# Substitutions in a minibinder against a Pseudomonas Nudix hydrolase domain protein

The target is a Nudix hydrolase domain-containing protein from Pseudomonas.

Target sequence: MSGKERRYKARATIICLRSGKVLLVRKKGGKWNFPGGTVEAGEQPVQAAARELEEETRLRCLGLLQLCSVEVGNIVHHVFTTQFDDYTEAVADNEIVACKWVRREQLDGTALTANATALMLRRLPALCAG

Starting binder sequence: MRRSVKKELEEEFEELFKEYPENEKLRKVLRRSYVSIKEYFKSNGDVATKKQVKKLIQKLKQILAKLE

The two are predicted to dock like this:
């Protein structure tokens, strides 16, 4: 079955916070995105969020606040947030070639994927200054 | 998740709900998050502690205050 015949695919996205900064990841040849990925069969969105975060950045989190679920095209994005201590560093792993912590104020000047841009435009509180 | 940690989580979320009695948007976020957080701790077995729950709740309060 082609993906066109499924009305909605589900993805989990994690906005990781560290003292005014958010974590971005980048695949080879790609733009910057938030950590995340496809919710697999038999998996809850929160489980996918934790799994993808660890696979892509080697970061483990205690728990996640679910901010929202948004539809972008035929994909439902389940958006989570969590916080890390100031000296936490991510280690790019799996398909990820680079990780960086970016100040929220500098996101407008960052080459973001279409998905990350769409999420930023929804003015989620985790992405906006107080 | 251990029964005592589950009880602590439930009590902390009840208090969070009381902080936002008229904000239906944030109350919806809290309802969604309560379910997700229970699933997260369940999936990670017995590693959750009452201290970790309290730390998580403090982080959630900081974020929620900025959502108002």
């Amino acid at each position: 079955m082609s993906g066109k015949e499924r009305r909605y695919k589900a993805r989990a996205t994690i906005i990781c916070l560290r003292s005014g900064k958010v974590l971005l990841v980048r695949k080879k040849g790609g733009k910057w995105n938030f950590p995340g990925g496809t919710v697999e069969a038999g998996e809850q969105p929160v489980q996918a969020a934790a799994r993808e975060l660890e696979e892509e950045t080697r970061l483990r989190c205690l728990g996640l606040l679910q901010l929202c679920s948004v539809e972008v095209g035929n994909i439902v994005h389940h958006v989570f947030t969590t916080q890390f201590d100031d000296y936490t560093e991510a280690v790019a792993d799996n398909e990820i070639v680079a990780c960086k912590w970016v100040r929220r104020e500098q996101l407008d000047g960052t080459a973001l994927t279409a998905n990350a841009t769409a999420l930023m435009l929804r003015r989620l509180p985790a992405l906006c200054a107080g | 998740m251990r029964r005592s940690v589950k009880k602590e989580l439930e009590e902390e979320f009840e208090e969070l709900f009381k902080e936002y009695p008229e904000n239906e948007k944030l109350r919806k976020v809290l309802r969604r998050s309560y379910v997700s957080i229970k699933e997260y701790f369940k999936s990670n077995g017995d590693v959750a502690t009452k201290k970790q729950v309290k730390k998580l709740i403090q982080k959630l309060k900081q974020i929620l205050a900025k959502l108002e």

All structures and outcomes here are computed predictions, and real binding may differ.

Variant 1. The binder bearing Arg32 to Leu is predicted to fall far behind the baseline, meaning the best design so far, which for now is the starting binder. Arg32, in the binder's second helix, rests against the target's Gln66. With leucine, the binder has no reliable placement, which suggests that this site needs arginine's reach or its polar tip.

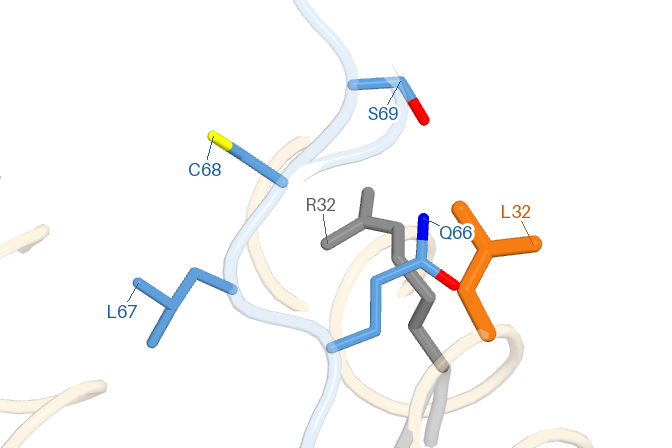
Arg32 to Leu beside target Gln66, Leu67, Cys68 and Ser69, with the old side chain gray, the new one orange and target residues blue. The close-ups each come from a single predicted structure, whose polar contacts are dashed; the text goes by what most predictions agree on, which may be fewer bonds.

Variant 2. The thing to know about Ser43 to Glu is that it weakens the predicted interaction. Ser43, further along the second helix, touches the target's Gln47 and hydrogen-bonds to it. The variant's position on the target is uncertain; a longer, charged side chain may not fit where the small hydroxyl does.

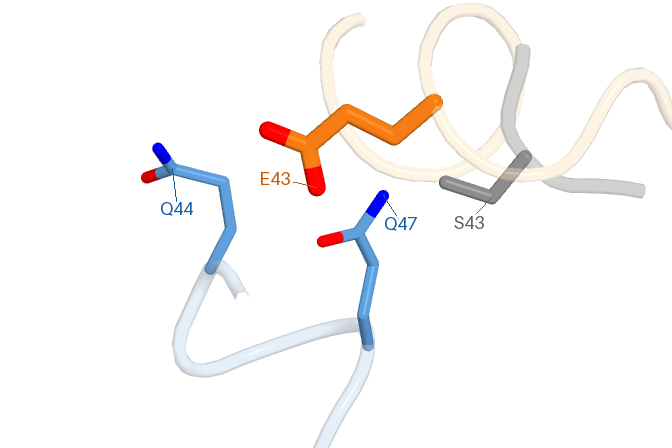
Ser43 to Glu, overlaid on the baseline pose, near target Gln44 and Gln47.

Variant 3. Judged against the baseline, the Leu67 to Tyr variant has a looser predicted hold. The binder's Leu67, at the end of its third helix, makes a nonpolar contact with the target's Pro125. No convincing pose emerges with tyrosine, whose ring and hydroxyl may be too bulky or too polar for this spot.

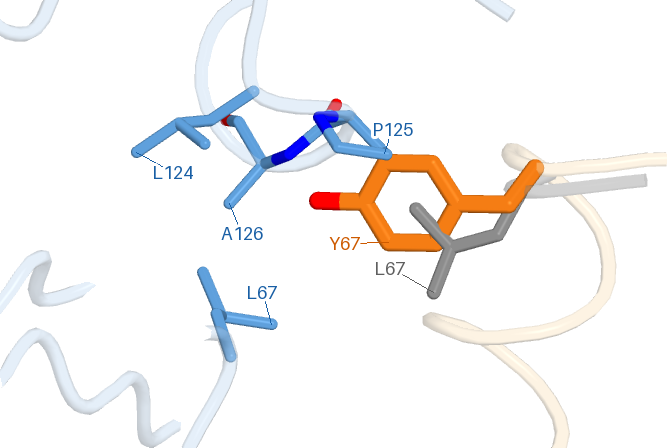
Leu67 to Tyr, overlaid on the baseline pose, near target Leu67, Leu124, Pro125 and Ala126.

Variant 4. The binder bearing Glu39 to Arg is expected to perform much like the baseline. Glu39, in the second helix, only grazes the target's Gln44 and Val46, whereas arginine lies against Gln44 and hydrogen-bonds to it. An exposed hydrogen bond competes with water, which may be why it adds so little. Glu39 stays.

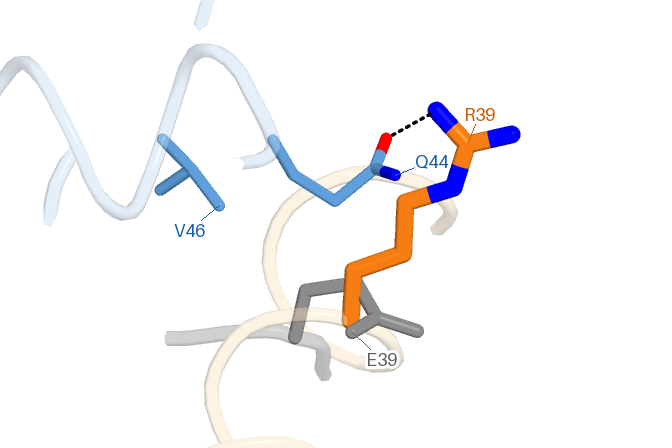
Glu39 to Arg beside target Gln44 and Val46.

Variant 5. Ile63 to Trp greatly weakens the modelled interaction. Ile63, in the third helix, sits against Leu65 on a target strand, and with tryptophan the binder cannot be placed with confidence. Both side chains are hydrophobic, so the likely trouble is the size and shape of the indole ring.

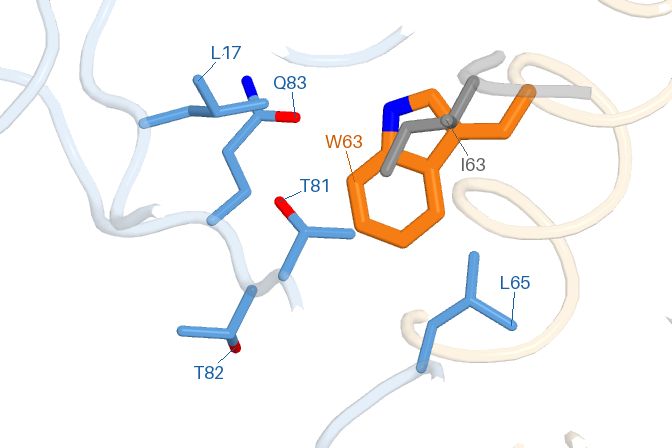
Ile63 to Trp among target Leu17, Leu65, Thr81, Thr82 and Gln83.

Variant 6. Against the baseline, the Ser33 to Val variant's predicted hold is far looser. Ser33, in the second helix, touches the target's Leu65 and hydrogen-bonds to the backbone of target Gln66. The variant has no dependable pose. Valine lacks the hydroxyl and adds a branch, so it probably crowds the strand while leaving a backbone group without a partner.

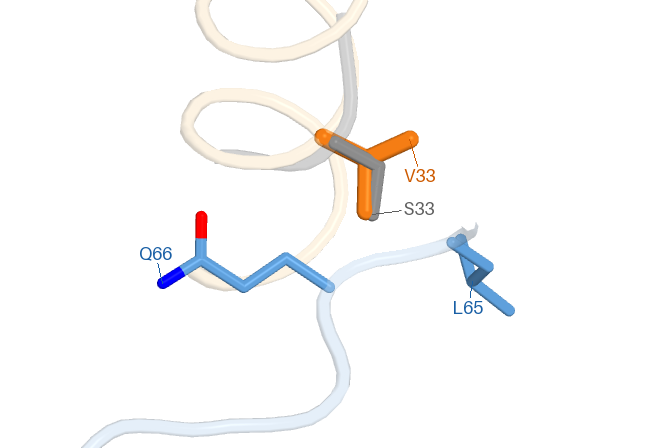
Ser33 to Val, overlaid on the baseline pose, beside target Leu65 and Gln66.

Variant 7. The binder bearing Lys66 to Gln is predicted to outperform the baseline. Lys66, late in the third helix, puts a positive charge near the target's positive Arg104. Neutral glutamine settles against target Leu17 and Gln83, and relief of the repulsion is a plausible source of the gain. Elsewhere, binder Arg32 gains contact with target Leu67 and binder Lys59 with target Leu62, while binder Ser36 loses its hydrogen bond to target Gln66. This variant becomes the baseline.

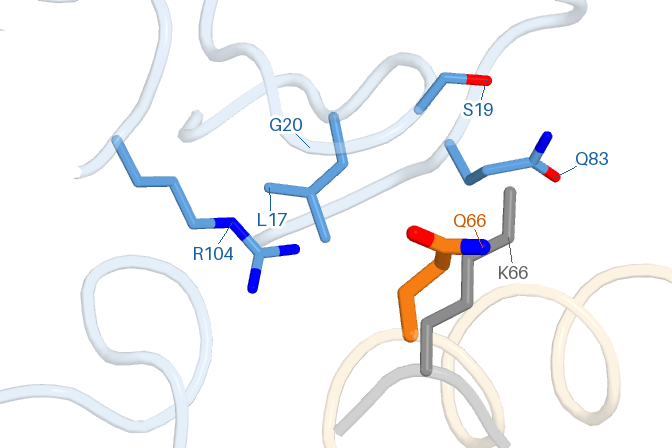
Lys66 to Gln, with the old binder overlaid on the new pose, near target Leu17, Gln83 and Arg104.

Variant 8. The thing to know about Lys61 to Asn is that it sharply weakens the predicted interaction. Lys61, in the third helix, has no lasting contact with the target, yet the variant has no reliable pose. The contacts do not explain this. Asparagine is less suited to helices than lysine, so the binder's own fold may suffer.

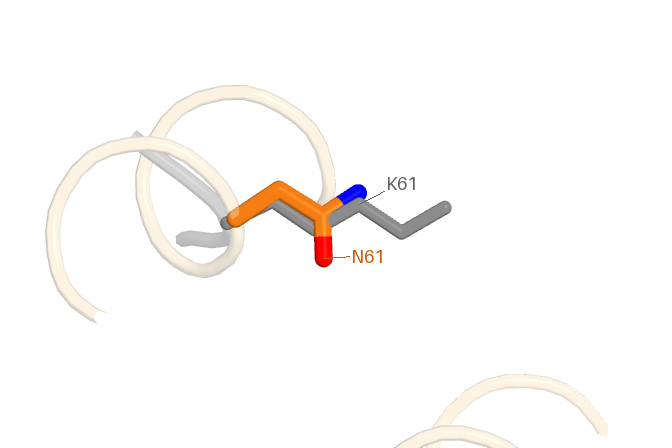
Lys61 to Asn, overlaid on the baseline pose, with no target residue close enough to draw.

Variant 9. Judged against the baseline, the Arg32 to Glu variant's computed hold is much looser. By now Arg32 lies along the target's Gln66, Leu67 and Cys68 and hydrogen-bonds to the Leu67 backbone. Glutamate keeps only the Gln66 contact, and the return of binder Ser36's bond to that residue does not compensate. Like leucine, glutamate is shorter than arginine and has no side-chain donor for a backbone carbonyl, which could account for both results.

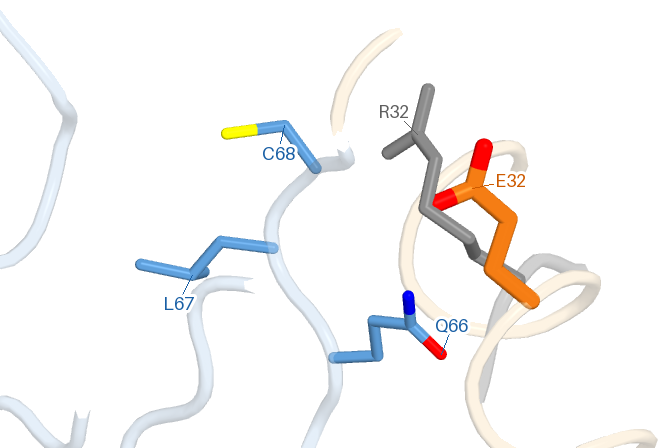
Arg32 to Glu beside target Gln66, Leu67 and Cys68.

Variant 10. The binder bearing Ala48 to Leu is expected to do better than the baseline. Neither side chain at this binder loop position makes steady contact with the target, and the only change noted is that binder Lys59 stops touching target Leu62. The contacts leave the gain unexplained. Leu48 is carried forward.

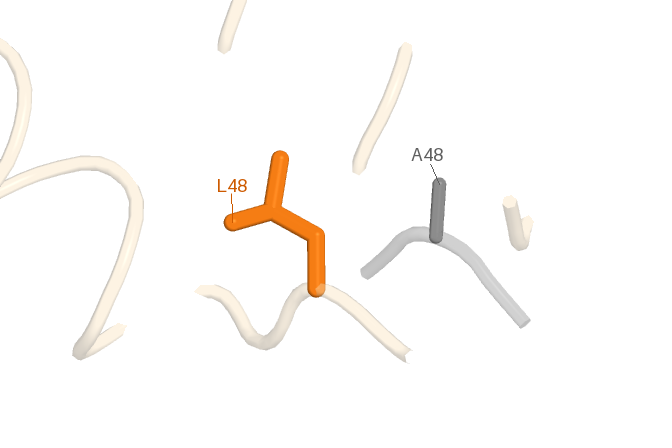
Ala48 to Leu, with no target residue close enough to draw.

Variant 11. Lys59 to Leu strengthens the predicted interaction. Lys59, in the third helix, hydrogen-bonds to the backbone of the target's Gln83; leucine gives up that bond and nestles against Gln83 instead. The binder's Gln62 gains a hydrogen bond to the same residue, and its Ile63 also comes into contact with it. A compact nonpolar side chain seems to let this stretch of helix sit better. Leu59 joins the baseline.

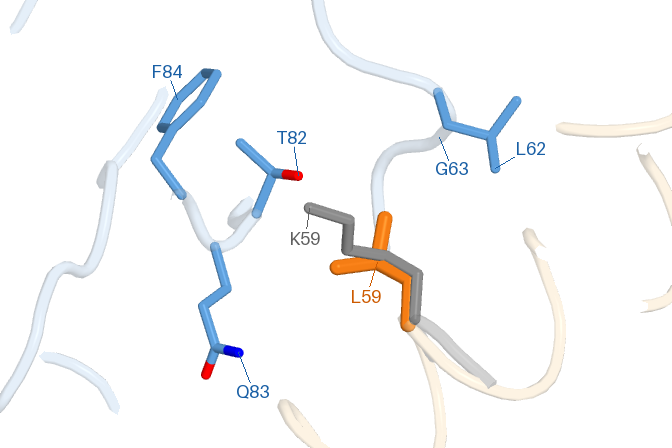
Lys59 to Leu among target Leu62, Gly63, Thr82, Gln83 and Phe84.

Variant 12. Compared with the baseline, the Leu60 to Ala variant's modelled hold is far looser. Leu60, in the third helix, presses on the target's Leu65, which alanine hardly reaches. Binder Val29, Leu56 and Gln62 lose their links to target Leu67, Leu62 and Gln83, respectively. Binder Arg32 gains a bond to the target Gln66 backbone and binder Ile63 meets target Thr81, but leucine's nonpolar bulk appears to matter more.

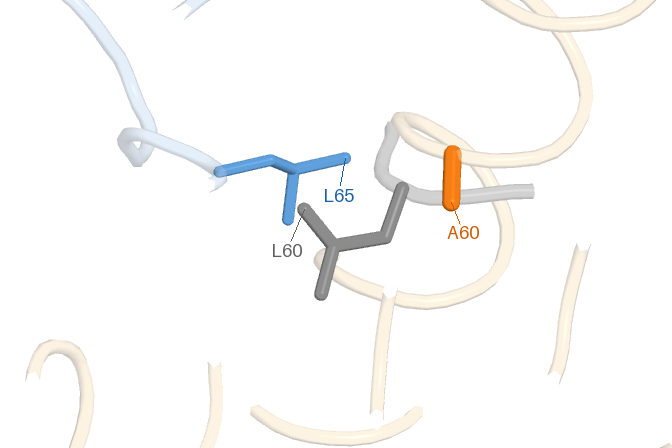
Leu60 to Ala beside target Leu65.

Variant 13. The binder bearing Leu59 to Gln is predicted to underperform the baseline. Where leucine rests on the target's Gln83, glutamine hydrogen-bonds to target Thr82 and the backbones of Gly63 and Gln83. Binder Phe41 and Leu60 also gain contacts, with target Leu62 and Gly63. Lysine and glutamine both form hydrogen bonds here and both trail leucine, perhaps because those bonds do not repay the cost of shedding water.

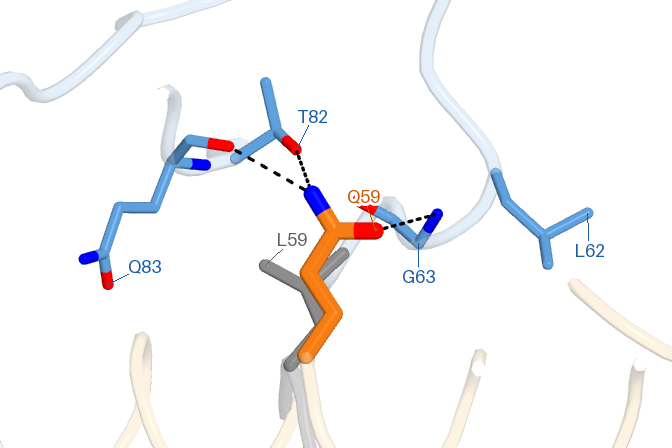
Leu59 to Gln among target Leu62, Gly63, Thr82 and Gln83.

Variant 14. The thing to know about Leu60 to Lys is that it greatly weakens the expected interaction. A charged side chain replaces the leucine facing the target's Leu65, and the binder no longer finds a clear pose. Taken with alanine, this suggests that the position needs both bulk and nonpolar character.

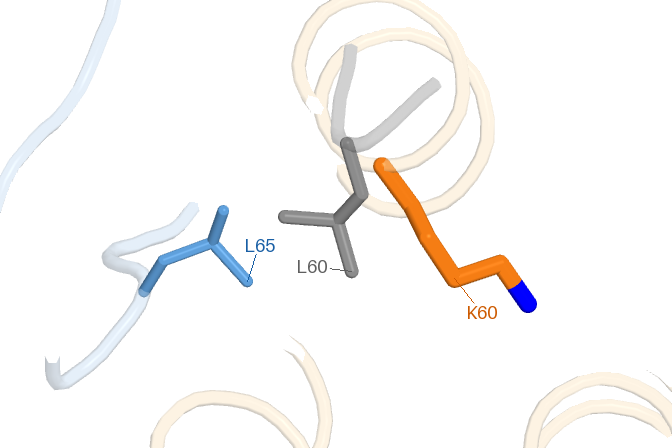
Leu60 to Lys, overlaid on the baseline pose, beside target Leu65.

Variant 15. Judged against the baseline, the Tyr40 to Leu variant's predicted hold is firmer. Tyr40, in the second helix, spreads over Val46, Gln47 and Ala50 of a target helix. Leucine touches only Val46, but the backbone of binder Glu39 gains a hydrogen bond to target Gln47. The smaller side chain may let the helices meet more comfortably. This variant is the new baseline.

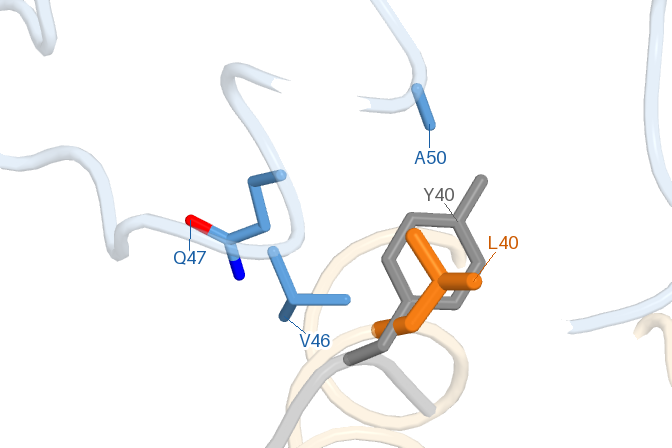
Tyr40 to Leu beside target Val46, Gln47 and Ala50.

Variant 16. The binder bearing Arg32 to Tyr is predicted to do far worse than the baseline. Tyrosine keeps the contact with the target's Gln66 but loses arginine's hydrogen bond to the backbone of target Leu67. With leucine and glutamate also faring badly, size or polarity alone seems insufficient. Arginine's flexible reach and positively charged, hydrogen-donating tip are probably what suit this strand.

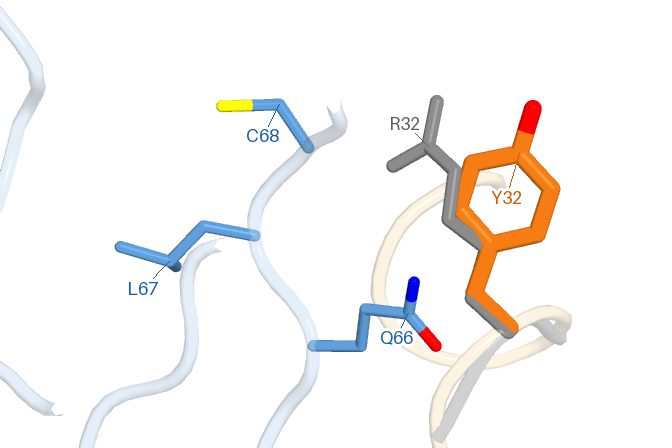
Arg32 to Tyr beside target Gln66, Leu67 and Cys68.

Variant 17. Lys51 to Arg leaves the predicted interaction essentially unchanged. Neither residue at this position in the third helix holds a steady contact with the target, and the charge is the same, so little effect is unsurprising. Lys51 stays.

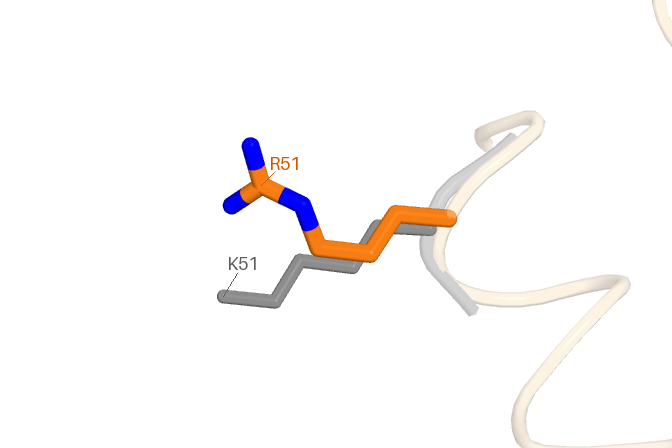
Lys51 to Arg, with no target residue close enough to draw.

Variant 18. Judged against the present baseline, Leu60 to Ala again gives a far looser predicted hold. This time alanine does touch the target's Leu65, but binder Glu39 loses its backbone bond to target Gln47 and binder Leu56 parts from target Leu62. Touching Leu65 is apparently not enough; leucine's full volume may keep the wider interface seated.

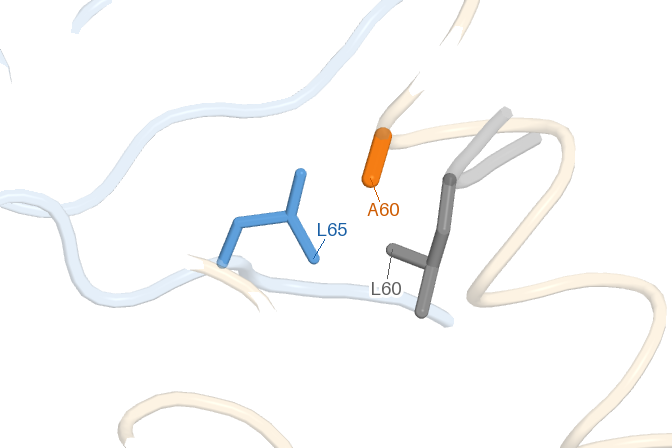
Leu60 to Ala in the later baseline, beside target Leu65.

The best design overall is variant 15, which carries Tyr40 to Leu, Ala48 to Leu, Lys59 to Leu and Lys66 to Gln. It is predicted to bind far better than the starting binder, and its interface is modelled with confidence.

Final binder sequence: MRRSVKKELEEEFEELFKEYPENEKLRKVLRRSYVSIKELFKSNGDVLTKKQVKKLIQLLKQILAQLE

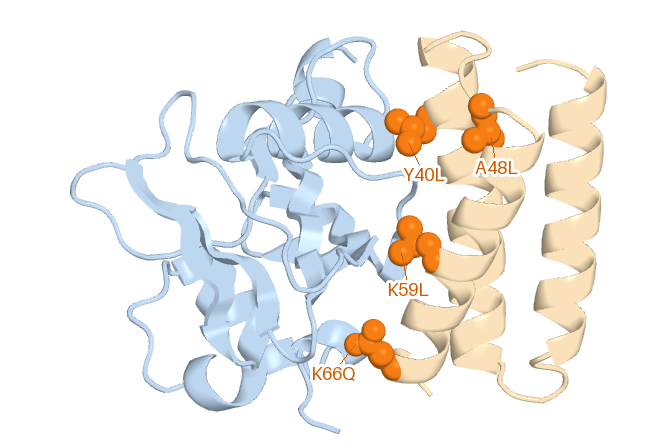
The whole final complex, with the target pale blue, the binder pale orange and the side chains that differ from the start as orange spheres.

The predictions favor a binder that surrounds the target's Leu65 with well-fitted aliphatic side chains. Binder Val29, Leu60, Ile63 and Leu64 do this, though 29 and 64 are untested. Position 60 does poorly when shrunk or charged, and 63 when enlarged to tryptophan. Along the same target strand, the predictions favor arginine at binder position 32 and a small hydroxyl at 33, each hydrogen-bonding to the backbone.

Around this center, leucine is preferred at binder position 40 against target Val46, at 59 against target Gln83, and at 67 against target Pro125 and Ala126. Near target Arg104, binder position 66 does better neutral than positive, and its glutamine ends up hydrogen-bonded to target Gln83 and Arg104. Ser43, Leu48 and Lys61 are worth keeping in the binder, although the final contacts do not show why. The predictions argue against large rings at the tested contact sites, and against giving up good nonpolar packing simply to add hydrogen bonds.